Reshaping a minibinder against a CpXC domain-containing protein

The target, a CpXC domain-containing protein from a Chloroflexota bacterium: MRRESTRVVCGFGHQFETSVYRSANVTRAPELRQAIVSGQFNLTICPVCANESYADVPFLYHDTETSLRVWVYPDRNRHAREEILAKIRRAAVIVNTVLPTDRSGPELIFGLDELRDLIA

The starting binder, a 91-residue minibinder: SREEYLAILAKEIIFYAKILFKYDKPINKLLRKVNKIRRKIRKLPPGSEEAKELEEEAEKPMKPIRKLWLKEGVPLEKLQKFWVMYIEALP

Modelled complex:
């Protein structure tokens, strides 16, 4: 799975660049499912103070075996749920025109706790 | 422009989605076979000799399904990348 560079701020205010997953295909990379369950997914370590924290960026969780395709957004974005969902649905029209698939579960959730509950 | 960028991303999404559709066709054919066998297994006592034989029979079409899922992984990663980029570029 490919990572992308992003800027994060640790709990003590240090800013640094780190690599994160913006999508997690757990059918191909089952280690990512385990990382989500164990709290290791998109975990960053501050190079200044060694503080560990979740890099809270939006990402797509996909499991082909269960037909689960869920966007996971930061909990702080919950107030914009309808706006975010509209963007997700607009992009999905393009894919579904060519690749109609059954989907199970929700289209959009907030935070890793909801994701862990969903995939447990 | 944003519109031109979105059009490029949509073309990439369509391109990889078409590749994935080609893999999905044989996968779905094989899954229909697997699901027929699994329905028979549900009617049997768990762990019975007949259930074990049917589980082995179901494994035969499952092996090529797993290979096809691995093969579609690269175009699926590309599709997911462009999908993320498309959403982030929307106003």
């Amino acid at each position: 799975m490919r990572r992308e560079s992003t800027r994060v701020v640790c709990g003590f205010g240090h800013q640094f660049e780190t690599s994160v997953y913006r999508s997690a295909n757990v059918t191909r990379a089952p280690e990512l499912r385990q990382a989500i369950v164990s709290g290791q997914f998109n975990l960053t370590i501050c190079p200044v103070c060694a503080n560990e924290s979740y890099a809270d960026v939006p990402f797509l969780y996909h499991d082909t075996e269960t037909s689960l395709r869920v966007w996971v957004y930061p909990d702080r974005n919950r107030h914009a749920r309808e706006e975010i969902l509209a963007k997700i649905r607009r992009a999905a029209v393009i894919v579904n025109t060519v690749l109609p698939t059954d989907r199970s579960g929700p289209e959009l959730i907030f935070g890793l706790d909801e994701l862990r509950d969903l995939i447990a | 422009s944003r519109e031109e960028y979105l059009a490029i991303l949509a073309k990439e999404i369509i391109f990889y989605a078409k590749i994935l559709f080609k893999y999905d066709k044989p996968i779905n054919k094989l899954l229909r076979k697997v699901n027929k066998i699994r329905r028979k297994i549900r009617k049997l006592p768990p762990g019975s000799e007949e259930a074990k034989e049917l589980e082995e029979e179901a494994e035969k079409p499952m092996k090529p399904i797993r290979k096809l899922w691995l093969k579609e992984g690269v175009p699926l990663e590309k599709l997911q990348k462009f999908w993320v980029m498309y959403i982030e570029a929307l106003p």

The binder's first helix lies against a hydrophobic patch formed by target Ile94, Val95, Val98 and Leu99. Its second helix crosses target strand residues, including Leu60, His62 and Trp71, with charged side chains such as target Arg22 and Arg28 nearby. All structures and effects on binding here are computed estimates, untested by experiment. Each step makes several replacements in the working design, the best so far, and is judged against it.

How do G73A, E77D and Q80R alter the way the binder recognises the target? Predicted recognition worsens. Ala73 presses closer to target Arg28, but the shorter Asp77 loses the salt bridge to that arginine. Arg80 gives up glutamine's hydrogen bond to target His62 and pairs with target Glu4, at the price of lying near the like-charged target Arg22. Either lost bond could matter, and the starting design stays.

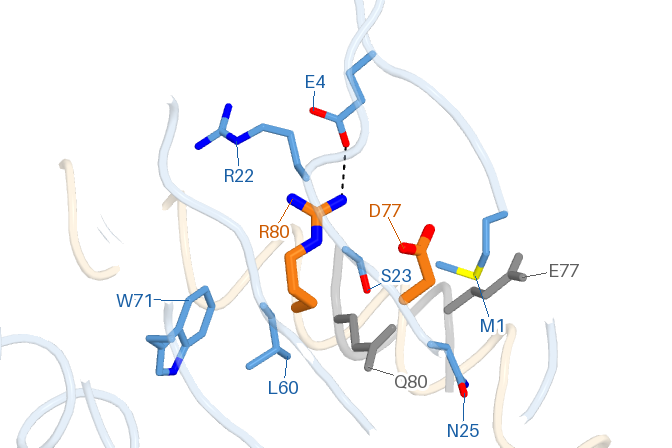
Q80R and E77D near target Glu4, Arg22 and Leu60, with old side chains in gray, new ones in orange and target residues in blue. Here and below, any dashes link polar atoms that lie close in one sampled model; the text counts only contacts that most of the models share.

Do I13V, A17E and P91K raise, lower or preserve binding? They lower predicted binding sharply and are dropped. Originally Ile13 rests on target Ile94 and Val95, Ala17 rests on target Val98, and the Pro91 backbone hydrogen-bonds to target Lys87. The variant cannot be placed reliably, so its contacts are unknown. Forcing a charged glutamate against the hydrophobic patch is a plausible cause.

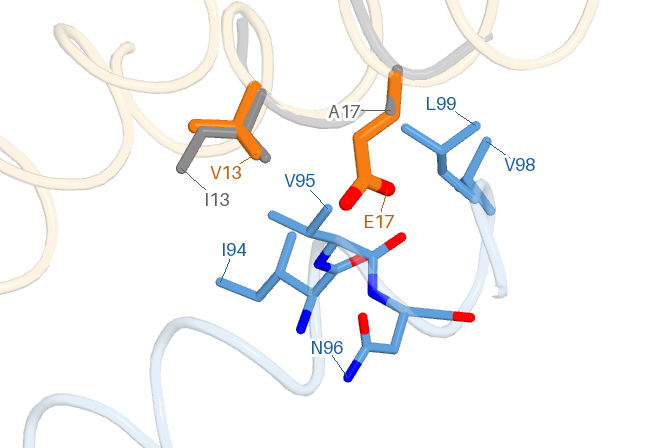
A17E and I13V laid onto the earlier design's pose, near target Ile94, Val95 and Val98.

Do F21L, E77D and I87V help or hurt? They help predicted binding, and all three enter the working design. Leu21 keeps phenylalanine's contact with target Leu99. The smaller Val87 still meets target Trp71 and Ile88, though no longer Ala91. This time Asp77 holds the salt bridge to target Arg28 and adds a hydrogen bond to target Asn25, so its behaviour seems to depend on the accompanying replacements. None can be credited alone.

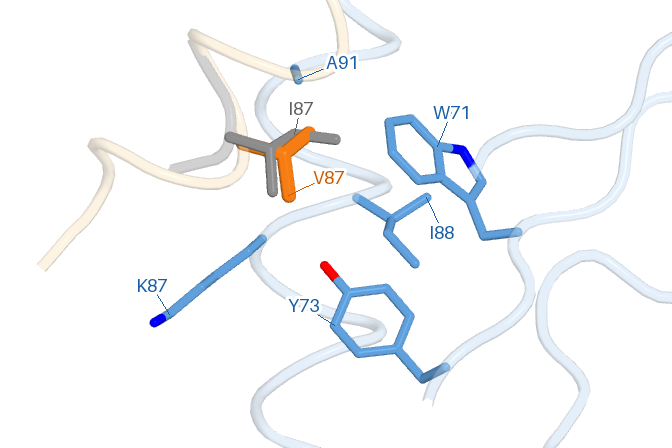
I87V beside target Trp71, Ile88 and Ala91.

Does the variant with W83I and V87Y retain less affinity than the working design? Yes, it is predicted to retain far less and is set aside. Trp83 spans target Arg69, Trp71, Ala92 and Val95, whereas isoleucine reaches only Val95. Tyr87 makes new contacts, including hydrogen bonds to target Tyr73 and Lys87. These apparently cannot replace the broad tryptophan ring, although the bulk of tyrosine may carry its own cost.

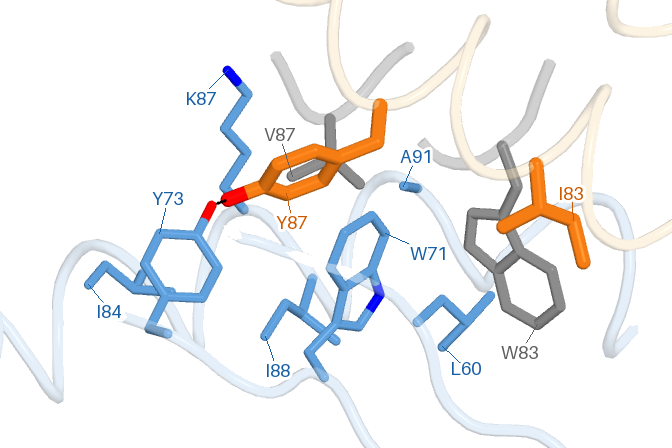
V87Y and W83I near target Trp71, Tyr73 and Ile88.

How do K18Y, W69N and G73E alter recognition? Modelled recognition becomes much worse, and none is kept. Tyr18 meets target Val98 as lysine did, and Glu73 leans on target Arg28 without forming a salt bridge. The clearest loss is at position 69, where tryptophan covers target Thr27, Thr64 and Glu65 but asparagine only grazes target Thr27 and Arg28. That lost surface may explain part of the drop.

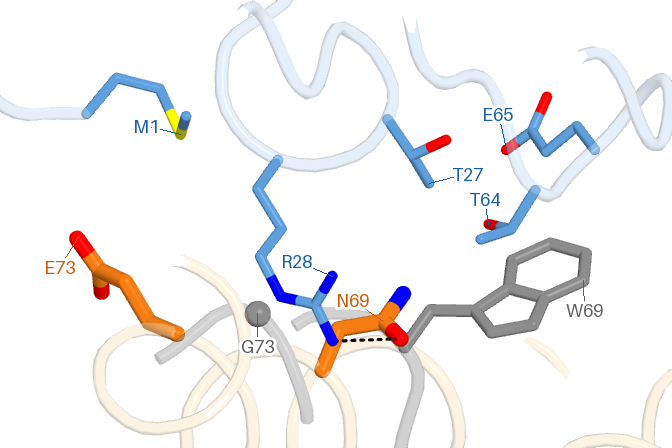
W69N and G73E near target Thr27, Arg28, Thr64 and Glu65.

Do P26K, L76F and Y86F raise, lower or preserve binding? They lower it in the prediction and are discarded. Position 26 has no lasting target contact. Phe76 keeps leucine's partners, target Asn25 and His62, and Phe86 keeps tyrosine's, target Ala91 and Ile94. However, binder Gln80 loses its hydrogen bond to target His62, perhaps because the larger ring at 76 crowds that spot.

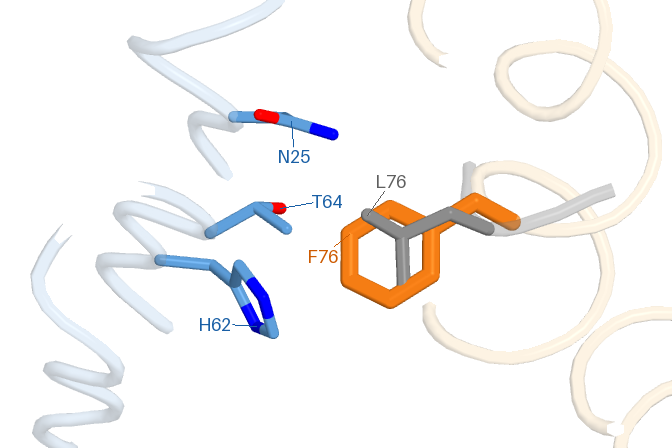
L76F beside target Asn25, His62 and Thr64.

Do L21I and G73D help or hurt? They hurt predicted binding badly, so the working design stands. Ile21 still touches target Leu99. Asp73 gains a salt bridge to target Arg28, but binder Asp77 loses its own and pairs with target Arg2 instead, while binder Gln80 loses its bond to target His62. A side chain at 73 may disturb this polar network, though the branched isoleucine could also contribute.

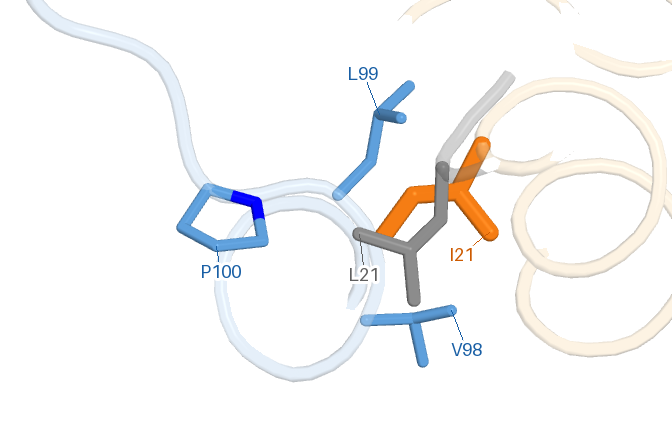
L21I beside target Val98, Leu99 and Pro100.

Does the variant with D77F and K81L retain less affinity? Yes, its expected affinity is lower, and it is not kept. Phe77 lies against target Met1, Arg2 and Ser23, but cannot make aspartate's hydrogen bond to target Asn25 or its salt bridge to target Arg28. Leu81 sits against the charged target Glu4, which lysine only brushed. Hydrophobic contact seems a poor trade for the bonds at 77.

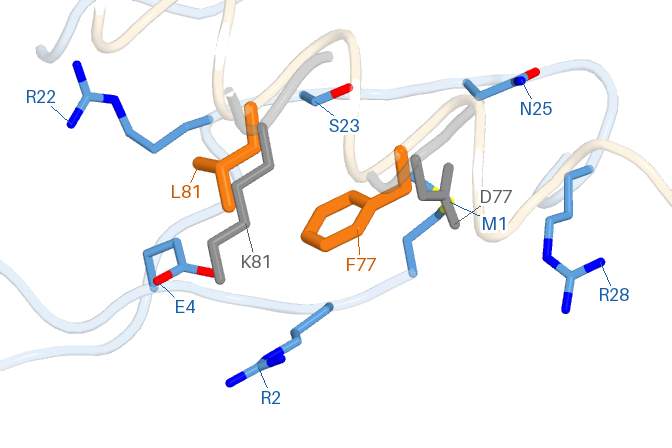
D77F and K81L near target Met1, Glu4, Asn25 and Arg28.

How do W69H, Q80N and P91Q alter recognition? Predicted recognition is about unchanged, so the working design stays. His69 exchanges tryptophan's broad contact for a hydrogen bond to target Thr64. The shorter Asn80 preserves the bond to target His62, and Gln91 adds one to target Tyr73. Tryptophan at 69 thus appears replaceable, at least when new polar contacts accompany its loss.

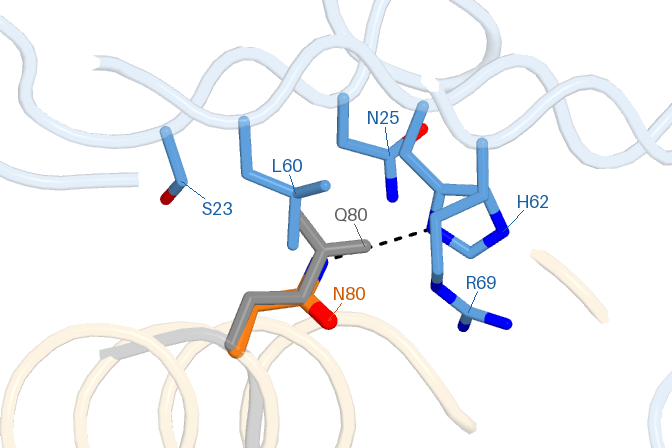
Q80N near target Leu60 and His62.

Do D77E and Q80H raise, lower or preserve binding? They raise predicted binding, and both are carried forward. Glu77, the original residue, keeps the bonds to target Asn25 and Arg28 and also reaches target Ser23. His80 lies against target Leu60 and His62 while hydrogen-bonding to Ser23 in place of His62. A ring with polar nitrogens plausibly suits this partly hydrophobic, partly polar spot. Binder Lys81 also gains a salt bridge to target Glu4, while binder Glu88 loses one to target Arg22.

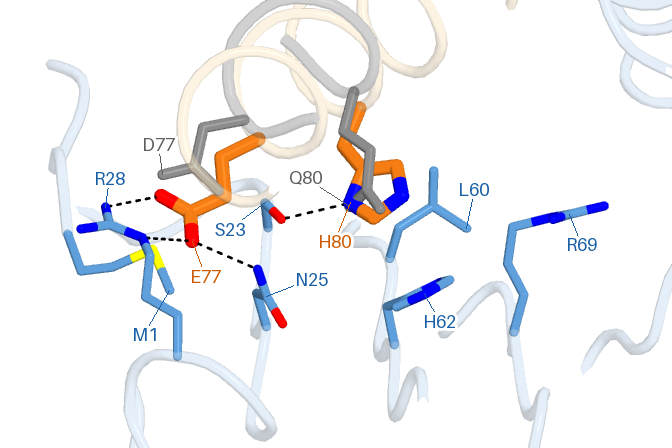
Q80H and D77E among target Ser23, Asn25, Arg28, Leu60 and His62.

Do K52E, K81M and M85L help or hurt? Neither, by prediction, and they are left out. Position 52 makes no regular target contact, and Leu85 only skims target Arg22. Met81 gives up the salt bridge to target Glu4 and rests on Arg22, while binder Glu88 switches from target Tyr73 to a salt bridge with Arg22. These exchanges may cancel out.

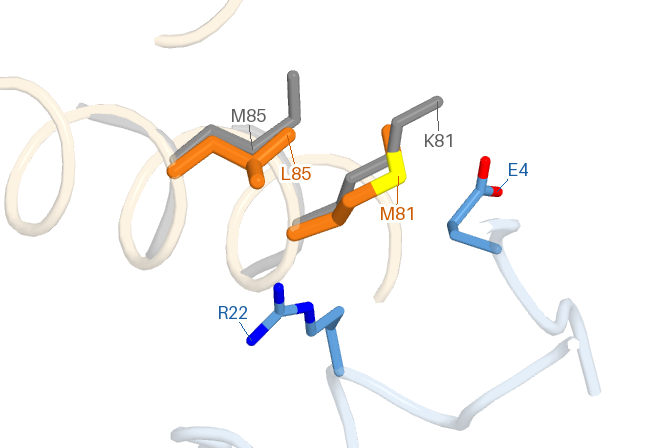
K81M and M85L near target Glu4 and Arg22.

Does the variant with L20F, V84E and E88M retain less affinity? Yes, it is computed to retain less and is dropped. Phe20 keeps target Leu99 and adds target Thr64. Val84 nestles among target Pro58, Phe59, Leu60 and Trp71. Glutamate keeps only Trp71 of these, pairing with target Arg22 but approaching the like-charged target Glu4. Met88 cannot make glutamate's hydrogen bond to target Tyr73. The lost hydrophobic fit at 84 is the likeliest cause.

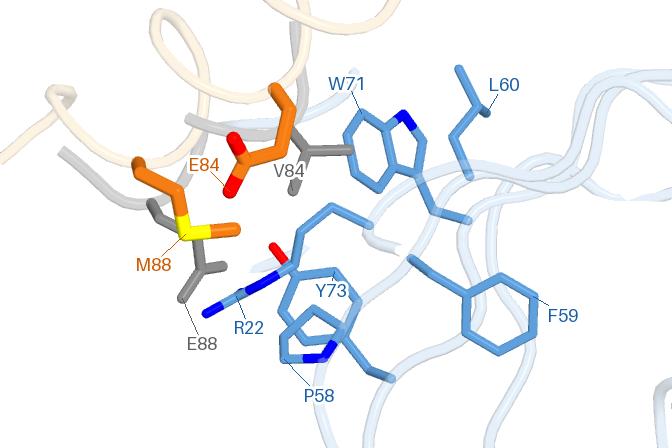
V84E and E88M near target Arg22, Pro58, Leu60 and Trp71.

How do Y5R and L31E alter recognition? It stays much the same in the model, and neither is adopted. Both positions lie in the binder's first helix and make no persistent target contact before or after, which probably explains why charges are tolerated there.

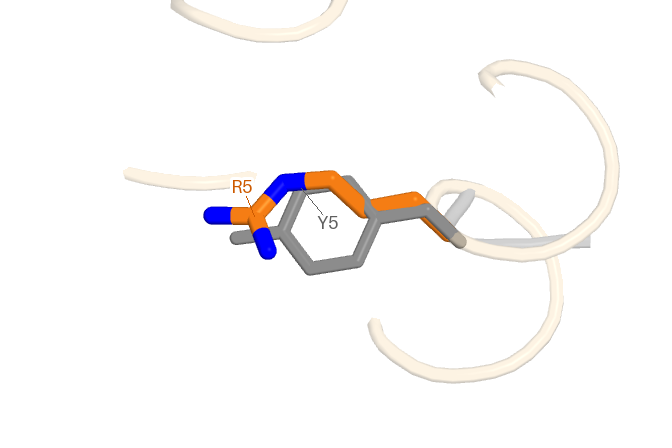
Y5R, with no target residue close enough to draw.

Do F15K and M85L raise, lower or preserve binding? They roughly preserve predicted binding, leaving the working design as it is. Position 15 stays clear of the target, and Leu85 again just brushes target Arg22. Binder Glu88 once more trades target Tyr73 for Arg22, suggesting that either partner serves.

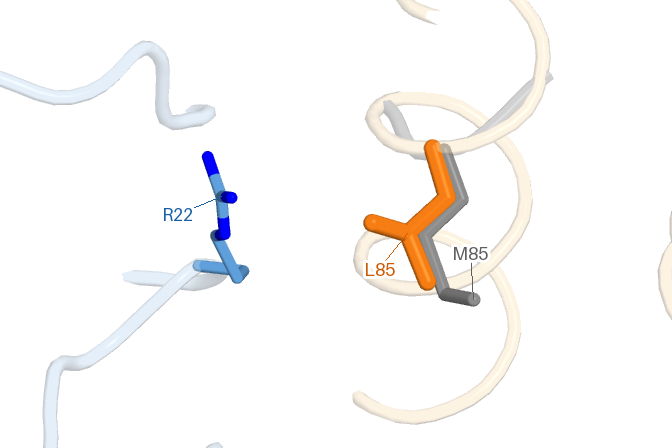
M85L beside target Arg22.

Do A10V and E88V help or hurt? Neither, as modelled, so they are not retained. Val10 touches target Ile94 as alanine did, though binder Ile13 loses contact with target Ile94 and Val95. Val88 keeps target Pro58 but loses target Tyr73, another sign that this hydrogen bond is dispensable.

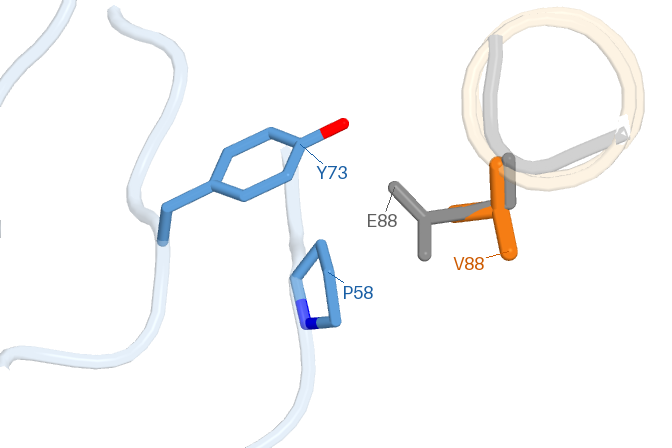
E88V near target Pro58 and Tyr73.

Does the variant with K81R, E88R and L90E retain less affinity? No, it is predicted to retain about the same, and the working design stays. Arg81 loses the salt bridge to target Glu4 and lies near the positive target Arg2. Arg88 leaves target Pro58 and Tyr73 to take over Glu4, despite repulsion from target Arg22. Glu90 pairs with target Arg90 but lacks leucine's backbone bond to target Lys87. Gains and losses appear to balance.

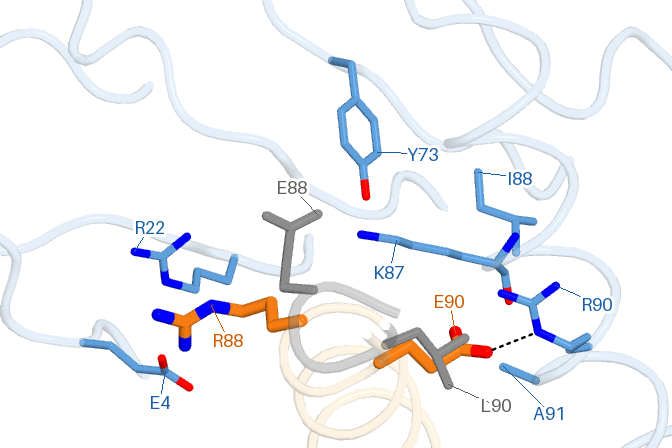
L90E and E88R near target Glu4, Arg22, Lys87 and Arg90.

The best design carries F21L, Q80H and I87V, and its predicted binding is far better than the starting binder's, with a confidently modelled interface: SREEYLAILAKEIIFYAKILLKYDKPINKLLRKVNKIRRKIRKLPPGSEEAKELEEEAEKPMKPIRKLWLKEGVPLEKLHKFWVMYVEALP

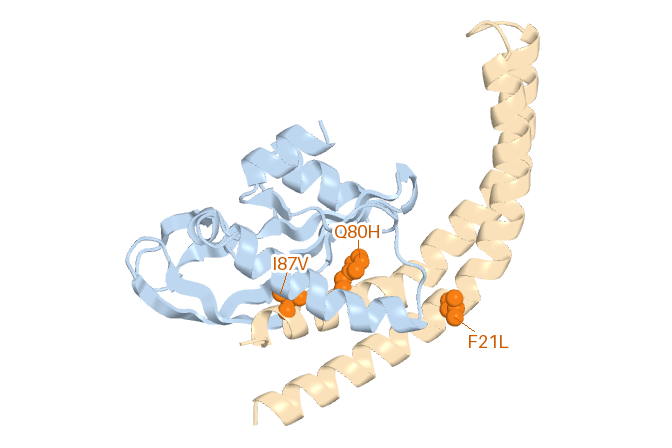
The final complex, with the target pale blue, the binder pale orange and side chains that differ from the start as orange spheres.

Because replacements came in groups, preferences at single positions are inferences. On the binder's first helix, the predictions favor nonpolar side chains, Ile13, Ala17, Leu20 and Leu21, along the target patch from Ile94 to Leu99. On the second, they favor a broad ring at 83 and compact valines at 84 and 87 around target Trp71. They also favor an acid at 77 for target Asn25 and Arg28, histidine at 80 against target Ser23, Leu60 and His62, and tryptophan or perhaps histidine at 69 near target Thr64.

The predictions argue against charge at binder positions 17 and 84, shrinking Trp83, and extra bulk at 76 or 87. Every variant that replaces Gly73 also fares worse. Positions 81, 85, 88 and 90 appear more forgiving, and a new salt bridge does not by itself mean better predicted binding.